# Changes to a nanobody against human protocadherin-15

Target, a cadherin domain of human protocadherin-15: TNSTYTVLVEENLPAGTTILQIEAKDVDLGANVSYRIRSPEVKHFFALHPFTGELSLLRSLDYEAFPDQEASITFLVEAFDIYGTMPPGIATVTVIVKDMNDYPPVF

Starting nanobody (the binder), numbered sequentially along the chain: DVQLVESGGGVVQPGGSLRLSCVASGYSFSFANMGWYRQAPGKEREKVAHIYVGGYTLYADSAKGRFTISRDESKNTVYLQMNSLRPEDTAAYYCRANGADTLEYYWGQGTLVTVSS

A model of the two together, with the target as the first chain:
């Protein structure tokens, strides 16, 4: 039920690496939950499995590609009932790209 | 329409403390990543501390153990508590914000901190 996720990723992680597991624990959604990323631009970097909630990289992320020493991507994920009877749940996901040894662990 | 207004700067002796505030208008901090940066004369602007959606925080090595970033969403305000100040902390301090699902960044006008005897 936590609506906010933060994950740190290293620059060298290859495409296909799973970085986060998103889970809707709302009993009103039941076992028929599906997941989707809302922003089209984020879909160039991440894949979100529609039934498992597994978020993975489509490409390695480059710390130096981000301005102002702040390498992060924050986006919204929807969790919805595939029968369409309830409004979607919303989660906010922040992916932070590490610049080697500068960051504390994230839970 | 977005404005970030910093306050709380001033002149303080080494070892002293200051609390900086950044108040946003036209923008909700509920879905914003917020940071404090500083720029000393003749130097490049550097990240000092950052607080992400959800409350995760990061600090530059020069700030760890001395500075604390926090926010109060009900007041649309982010804070930087600066303790054990040193002359090398003298700089203009700037607030920066970006939100979810956007590439837009907003900067405040800055507040000056001077640490000298």

All structures and binding outcomes here are in silico predictions, not measurements.

## N33W and R96N

Binder Asn33 in CDR1 hydrogen-bonds to target Thr74, and Arg96 in CDR3 forms a salt bridge with target Asp68. The predicted annotation for N33W with R96N is strongly affinity-reducing. The candidate has no reliable docked structure and is dropped. Tryptophan's bulk, the lost charge pair or both may be responsible.

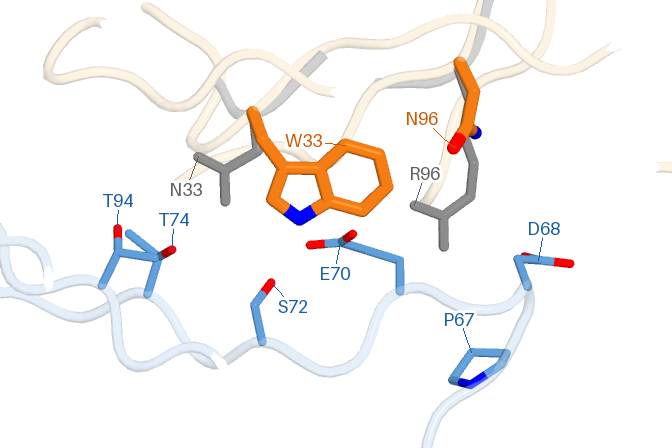
N33W and R96N overlaid on the parent pose near target Asp68 and Thr74, with old side chains gray, new ones orange and target residues blue. Throughout, dashed lines are the polar contacts of just the one model drawn; some don't hold up in repeat predictions, and the text doesn't count them.

## N33H and Y56R

This candidate replaces binder Asn33 along with CDR2 Tyr56, which lies against target Thr6, Leu8 and Ile96. The variant is predicted to bind far worse, and the parent sequence stays. Again, no dependable binding mode emerges. Arginine may suit this largely nonpolar patch poorly, but histidine's effect cannot be separated out.

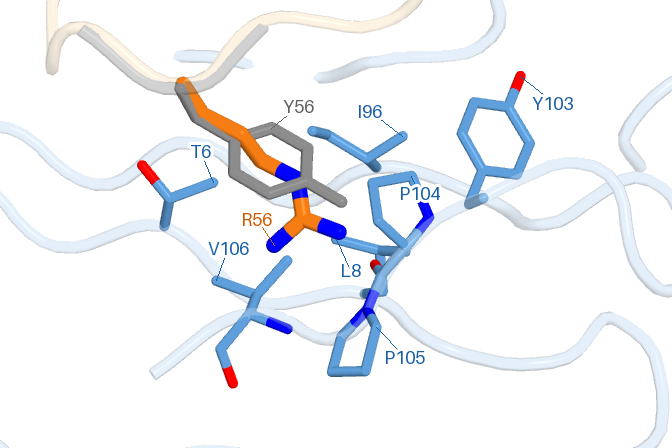
Y56R overlaid on the parent pose near target Thr6, Leu8 and Ile96.

## A100V

Binder Ala100 in CDR3 only grazes target Thr74 and Leu76. Predicted binding with A100V improves, and the change enters the parent sequence. Valine packs against both residues, while binder Asn98 gains a hydrogen bond to target Ser72, and binder Thr102 and the Leu103 backbone bond to target Glu41. The added methyl groups probably help seat the loop against the strand.

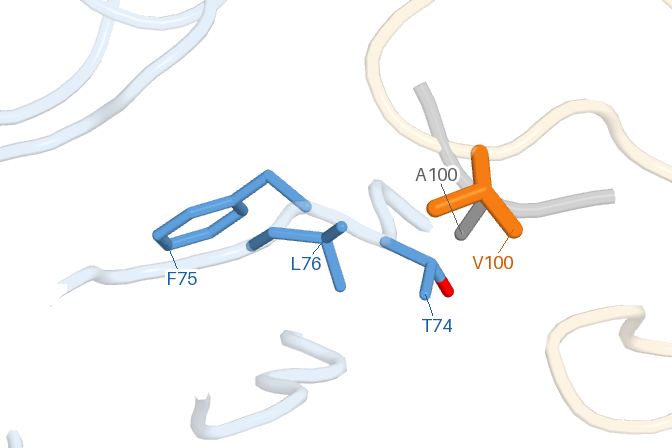
A100V with target Thr74, Phe75 and Leu76.

## Y52D

Binder Tyr52 in CDR2 hydrogen-bonds to target Glu70 and rests on Glu70, Thr94 and Ile96. In the Y52D variant, the modelled interaction is much weaker than in the parent sequence, which is kept. Aspartate bonds to target Thr6 and retains Thr94 but loses Glu70 and Ile96, and binder Tyr37 releases target Asp68. A short acid likely cannot replace the ring's packing and may repel Glu70.

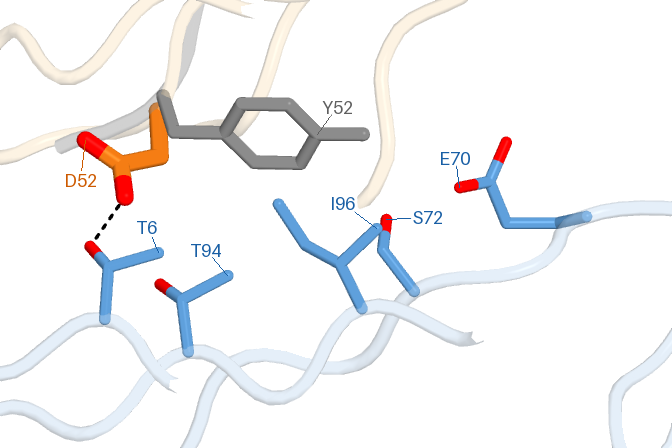
Y52D with target Thr6, Glu70, Thr94 and Ile96.

## Y56W and R96K

Binder Tyr56 covers target Thr6, Leu8 and Ile96, while binder Arg96 pairs with target Asp68. In terms of predicted binding, Y56W with R96K is a large step backward and is not retained. Tryptophan keeps only Leu8, and lysine forms no salt bridge. Shape may matter at both sites, beyond aromaticity or charge, though either change could dominate.

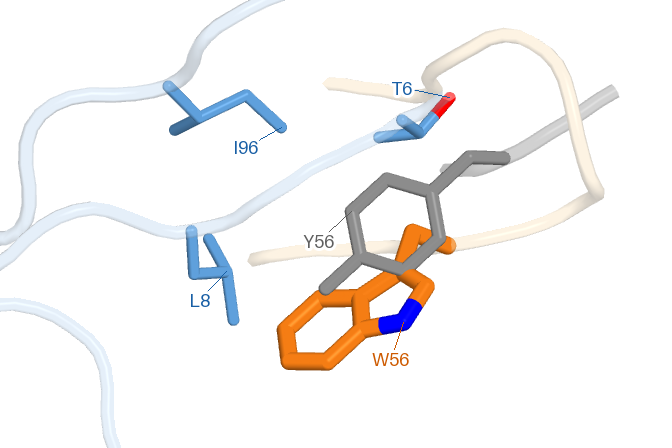
Y56W with target Thr6, Leu8 and Ile96.

## V100S

Binder Val100 sits against target Thr74 and Leu76. V100S is annotated as affinity-reducing in the model, so valine stays. Serine makes only glancing contact, and the loop loses hydrogen bonds from binder Asn98 to target Ser72 and from binder Asp101 to target Ser39 and Leu76. A small polar group probably offers too little nonpolar surface here.

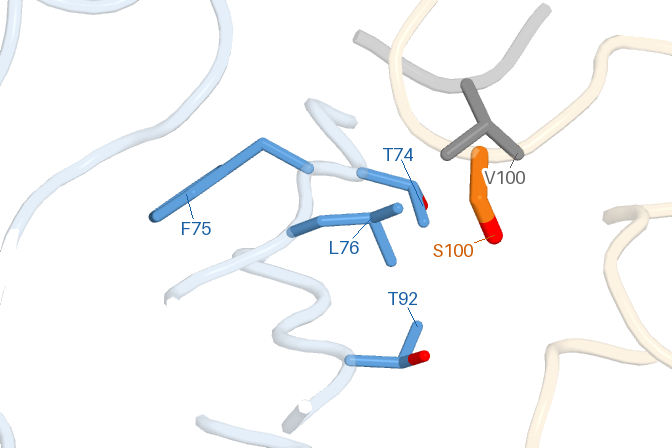
V100S with target Thr74, Leu76 and Thr92.

## L103I

Binder Leu103 in CDR3 packs against target Phe45 and Ile73, and its backbone hydrogen-bonds to target Glu41. The L103I variant is expected to bind less well and is set aside. Isoleucine retains only Phe45. Since the two side chains are isomers, branching close to the backbone is the likely difficulty.

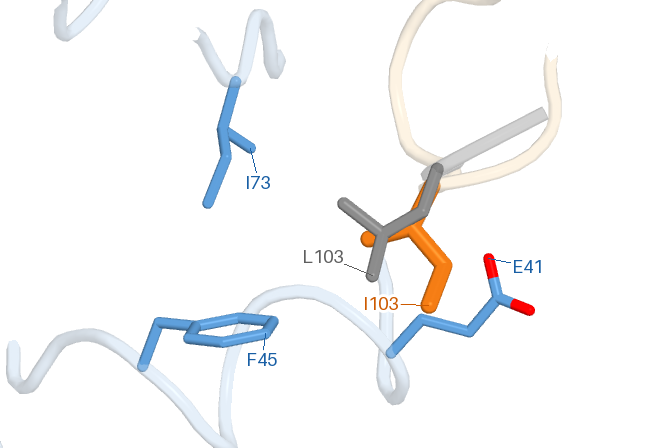
L103I with target Glu41, Phe45 and Ile73.

## N98K and L103F

In CDR3, binder Asn98 hydrogen-bonds to target Ser72, and Leu103 contacts target Glu41, Phe45 and Ile73. Computed binding with N98K and L103F improves, and both join Val100 in the parent sequence.

Lysine bonds to the side chain and backbone of Ser72, while phenylalanine packs against Glu41, Phe45 and Ile73. Binder Arg96 gains a salt bridge to target Glu70 as binder Lys47 loses one, and the loop gives up hydrogen bonds to target Ser39 and Glu41. Fuller packing and added positive charge near an acidic loop could each contribute.

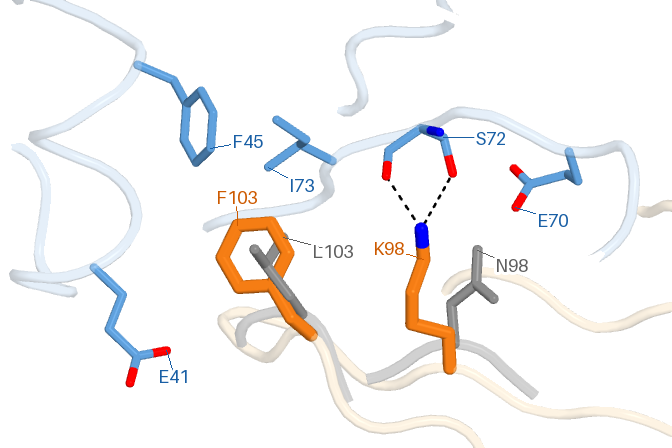
N98K and L103F with target Glu41, Phe45, Ser72 and Ile73.

## V100A and F103L

Binder Val100 now touches target Thr74, Phe75 and Leu76, and Phe103 touches target Glu41, Phe45 and Ile73. With V100A and F103L, the predicted interaction is weaker than in the parent sequence, which stands. Alanine keeps only Thr74, and leucine makes no persistent contact. Shrinking both side chains probably loosens CDR3.

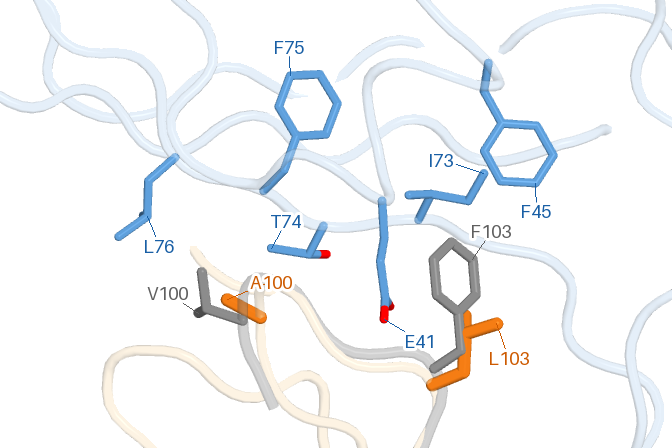
V100A and F103L with target Phe45, Ile73, Thr74 and Leu76.

## G54N and R96N

Binder Gly54 in CDR2 brushes target Thr4, and Arg96 forms salt bridges with target Asp68 and Glu70. For predicted binding, G54N with R96N is a step backward, and neither is kept. Asn54 packs against Thr4 and bonds to target Thr6, but Asn96 has no stable partner, and binder Tyr52, Val53 and Tyr56 lose some packing. The missing salt bridges are a plausible cause, as is disturbance of CDR2.

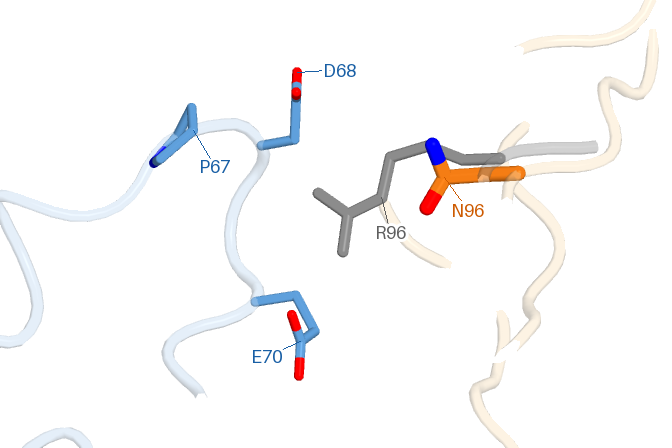
R96N with target Pro67, Asp68 and Glu70.

## V100A

Binder Val100, lying on target Thr74, Phe75 and Leu76, is replaced on its own. The modelled annotation for V100A is affinity-neutral, and valine stays. Alanine retains Thr74 and Leu76, and binder Phe31 also reaches Leu76. Valine's earlier advantage seems to fade once Lys98 and Phe103 are present, which points to F103L as the main cost in the V100A/F103L candidate.

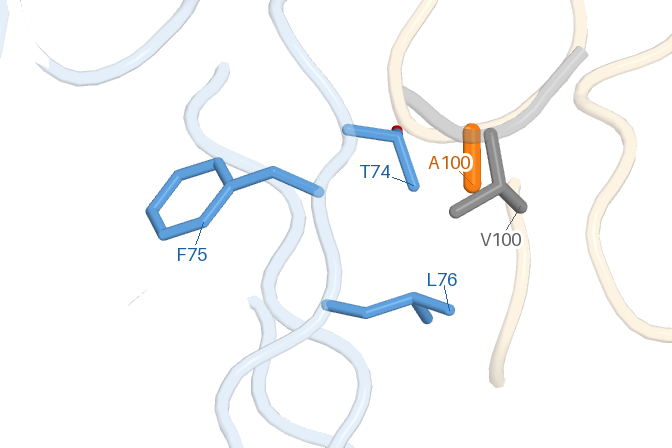
V100A with target Thr74, Phe75 and Leu76.

## Y56F and V100A

This candidate removes the hydroxyl from binder Tyr56, over target Thr6, Leu8 and Ile96, and shortens binder Val100, over target Thr74 to Leu76. It is predicted to bind about as well as the parent sequence, which is unchanged. Phenylalanine preserves the tyrosine's contacts, while alanine keeps only Thr74. The ring appears to matter more than its hydroxyl.

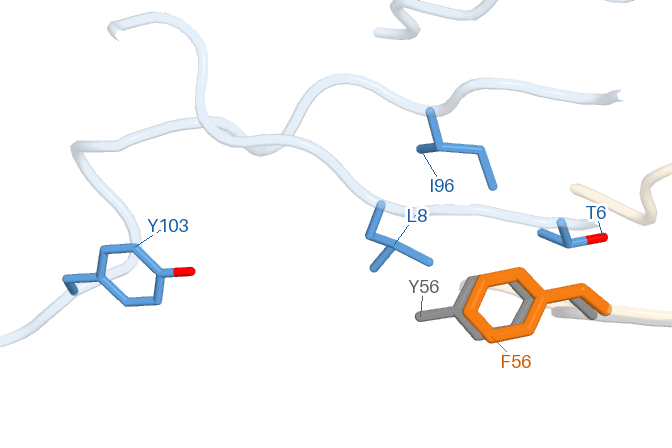
Y56F with target Thr6, Leu8 and Ile96.

## V53T and Y56F

In CDR2, binder Val53 rests on target Thr92, and Tyr56 on target Thr6, Leu8 and Ile96. Predicted binding with V53T and Y56F holds, and neither is adopted. Both new residues keep the old contacts, probably because each closely matches the shape it replaces.

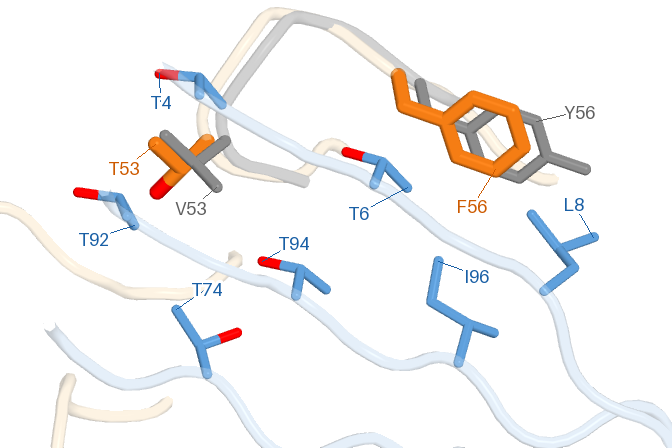
V53T and Y56F with target Thr6, Leu8, Thr92 and Ile96.

## N33K

In the current parent sequence, binder Asn33 hydrogen-bonds to target Glu70 and Ser72. In the N33K variant, the computed interaction is weaker, so asparagine remains. Lysine lies against Glu70 without those bonds or a salt bridge, and binder Lys47, Val53 and Phe103 each lose contact with part of the target. The site seems to suit a compact polar group better than a long cation.

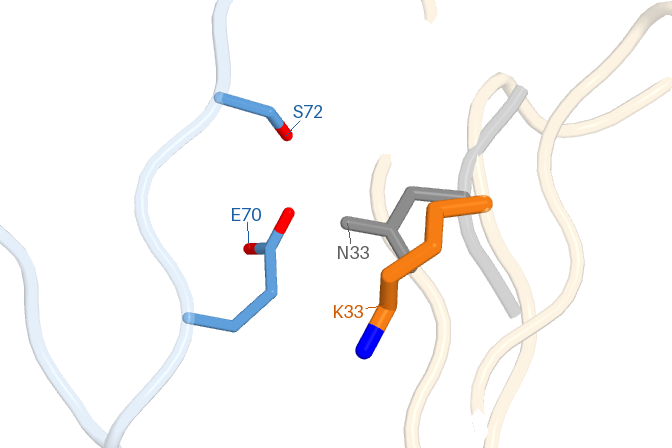
N33K with target Glu70 and Ser72.

## V53A

Binder Val53 packs against target Thr92. In terms of predicted binding, V53A is neither a gain nor a loss, and valine is retained. Alanine only skims target Thr4, Thr92 and Thr94, while binder Asp101 regains a backbone hydrogen bond to target Ser39. The Thr92 packing probably contributes little.

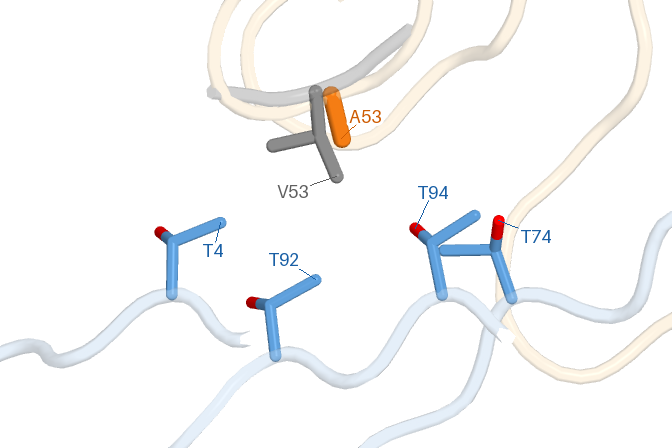
V53A with target Thr4, Thr92 and Thr94.

## K98L and F103V

Binder Lys98 hydrogen-bonds to target Ser72, and Phe103 lies against target Glu41, Phe45 and Ile73. The predicted annotation for K98L with F103V is strongly affinity-reducing, and both are discarded. Leucine touches Ser72 but its side chain cannot hydrogen-bond, and valine scarcely reaches Phe45. CDR3 likely loses polar and hydrophobic anchoring together.

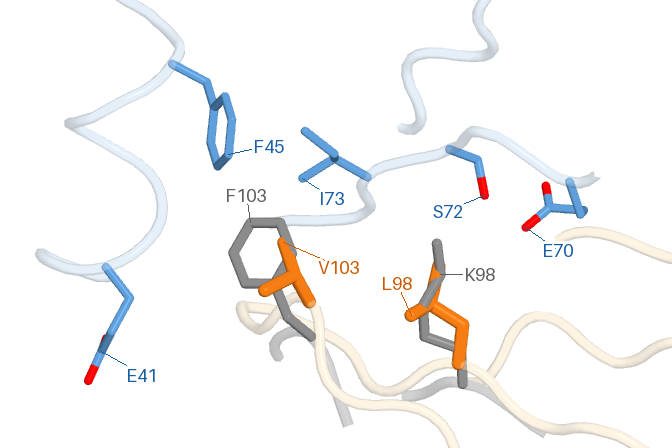
K98L and F103V with target Glu41, Phe45, Ser72 and Ile73.

## V53K

Binder Val53, beside target Thr92, is replaced by a long, charged residue. The V53K variant is expected to bind about the same, and the parent sequence stays. Lysine still packs against Thr92, presumably through its methylene groups, suggesting that this site has room to spare.

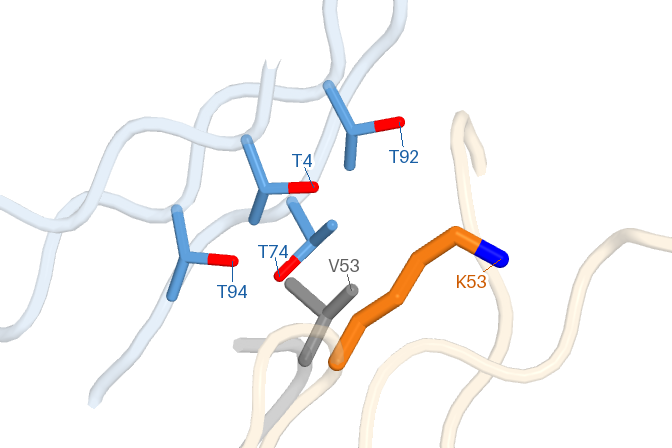
V53K with target Thr4, Thr92 and Thr94.

## Final design and what the target favors

The best design carries N98K, A100V and L103F, all in CDR3. Its predicted binding is far better than that of the starting nanobody, although the modelled interface is only moderately certain.

Final sequence: DVQLVESGGGVVQPGGSLRLSCVASGYSFSFANMGWYRQAPGKEREKVAHIYVGGYTLYADSAKGRFTISRDESKNTVYLQMNSLRPEDTAAYYCRAKGVDTFEYYWGQGTLVTVSS

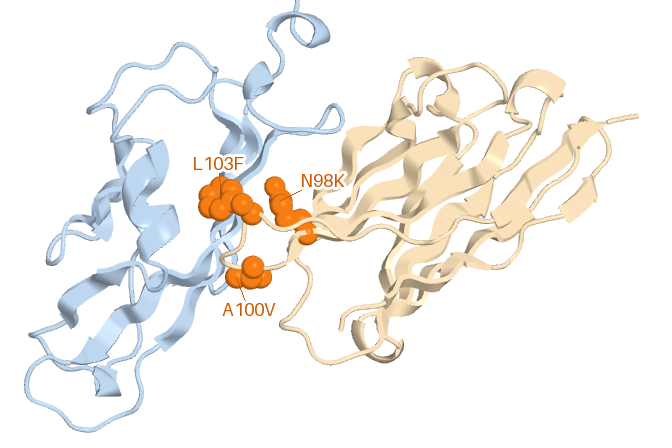
The final complex, with the target pale blue, the binder pale orange and the side chains that differ from the start as orange spheres.

The predictions favor a CDR3 seated along the target strand from Ser72 to Leu76, with binder Asp101 pairing backbone to backbone with target Thr74. Binder position 103 does best with phenylalanine against target Phe45 and Ile73; candidates with leucine, isoleucine or valine fare worse. Position 100 suits a small nonpolar residue rather than serine, with alanine matching valine once Lys98 and Phe103 are present. Position 98 appears to need a hydrogen-bond donor for target Ser72, though it is never changed alone.

At target Asp68 and Glu70, the predictions favor binder Arg96 and the compact Asn33. Every candidate replacing either loses ground, although the arginine changes always have a companion. Framework Tyr37, Arg45, Lys47 and Trp107 also contact this target loop but are untested.

In CDR2, the model favors Tyr52 across target Glu70, Thr94 and Ile96, and tyrosine or phenylalanine at binder position 56 over target Thr6, Leu8 and Ile96. Position 53 accepts every substitution tried. The predictions argue against aspartate at binder position 52, lysine at 33 and, on the weaker evidence of paired changes, tryptophan or arginine at 56.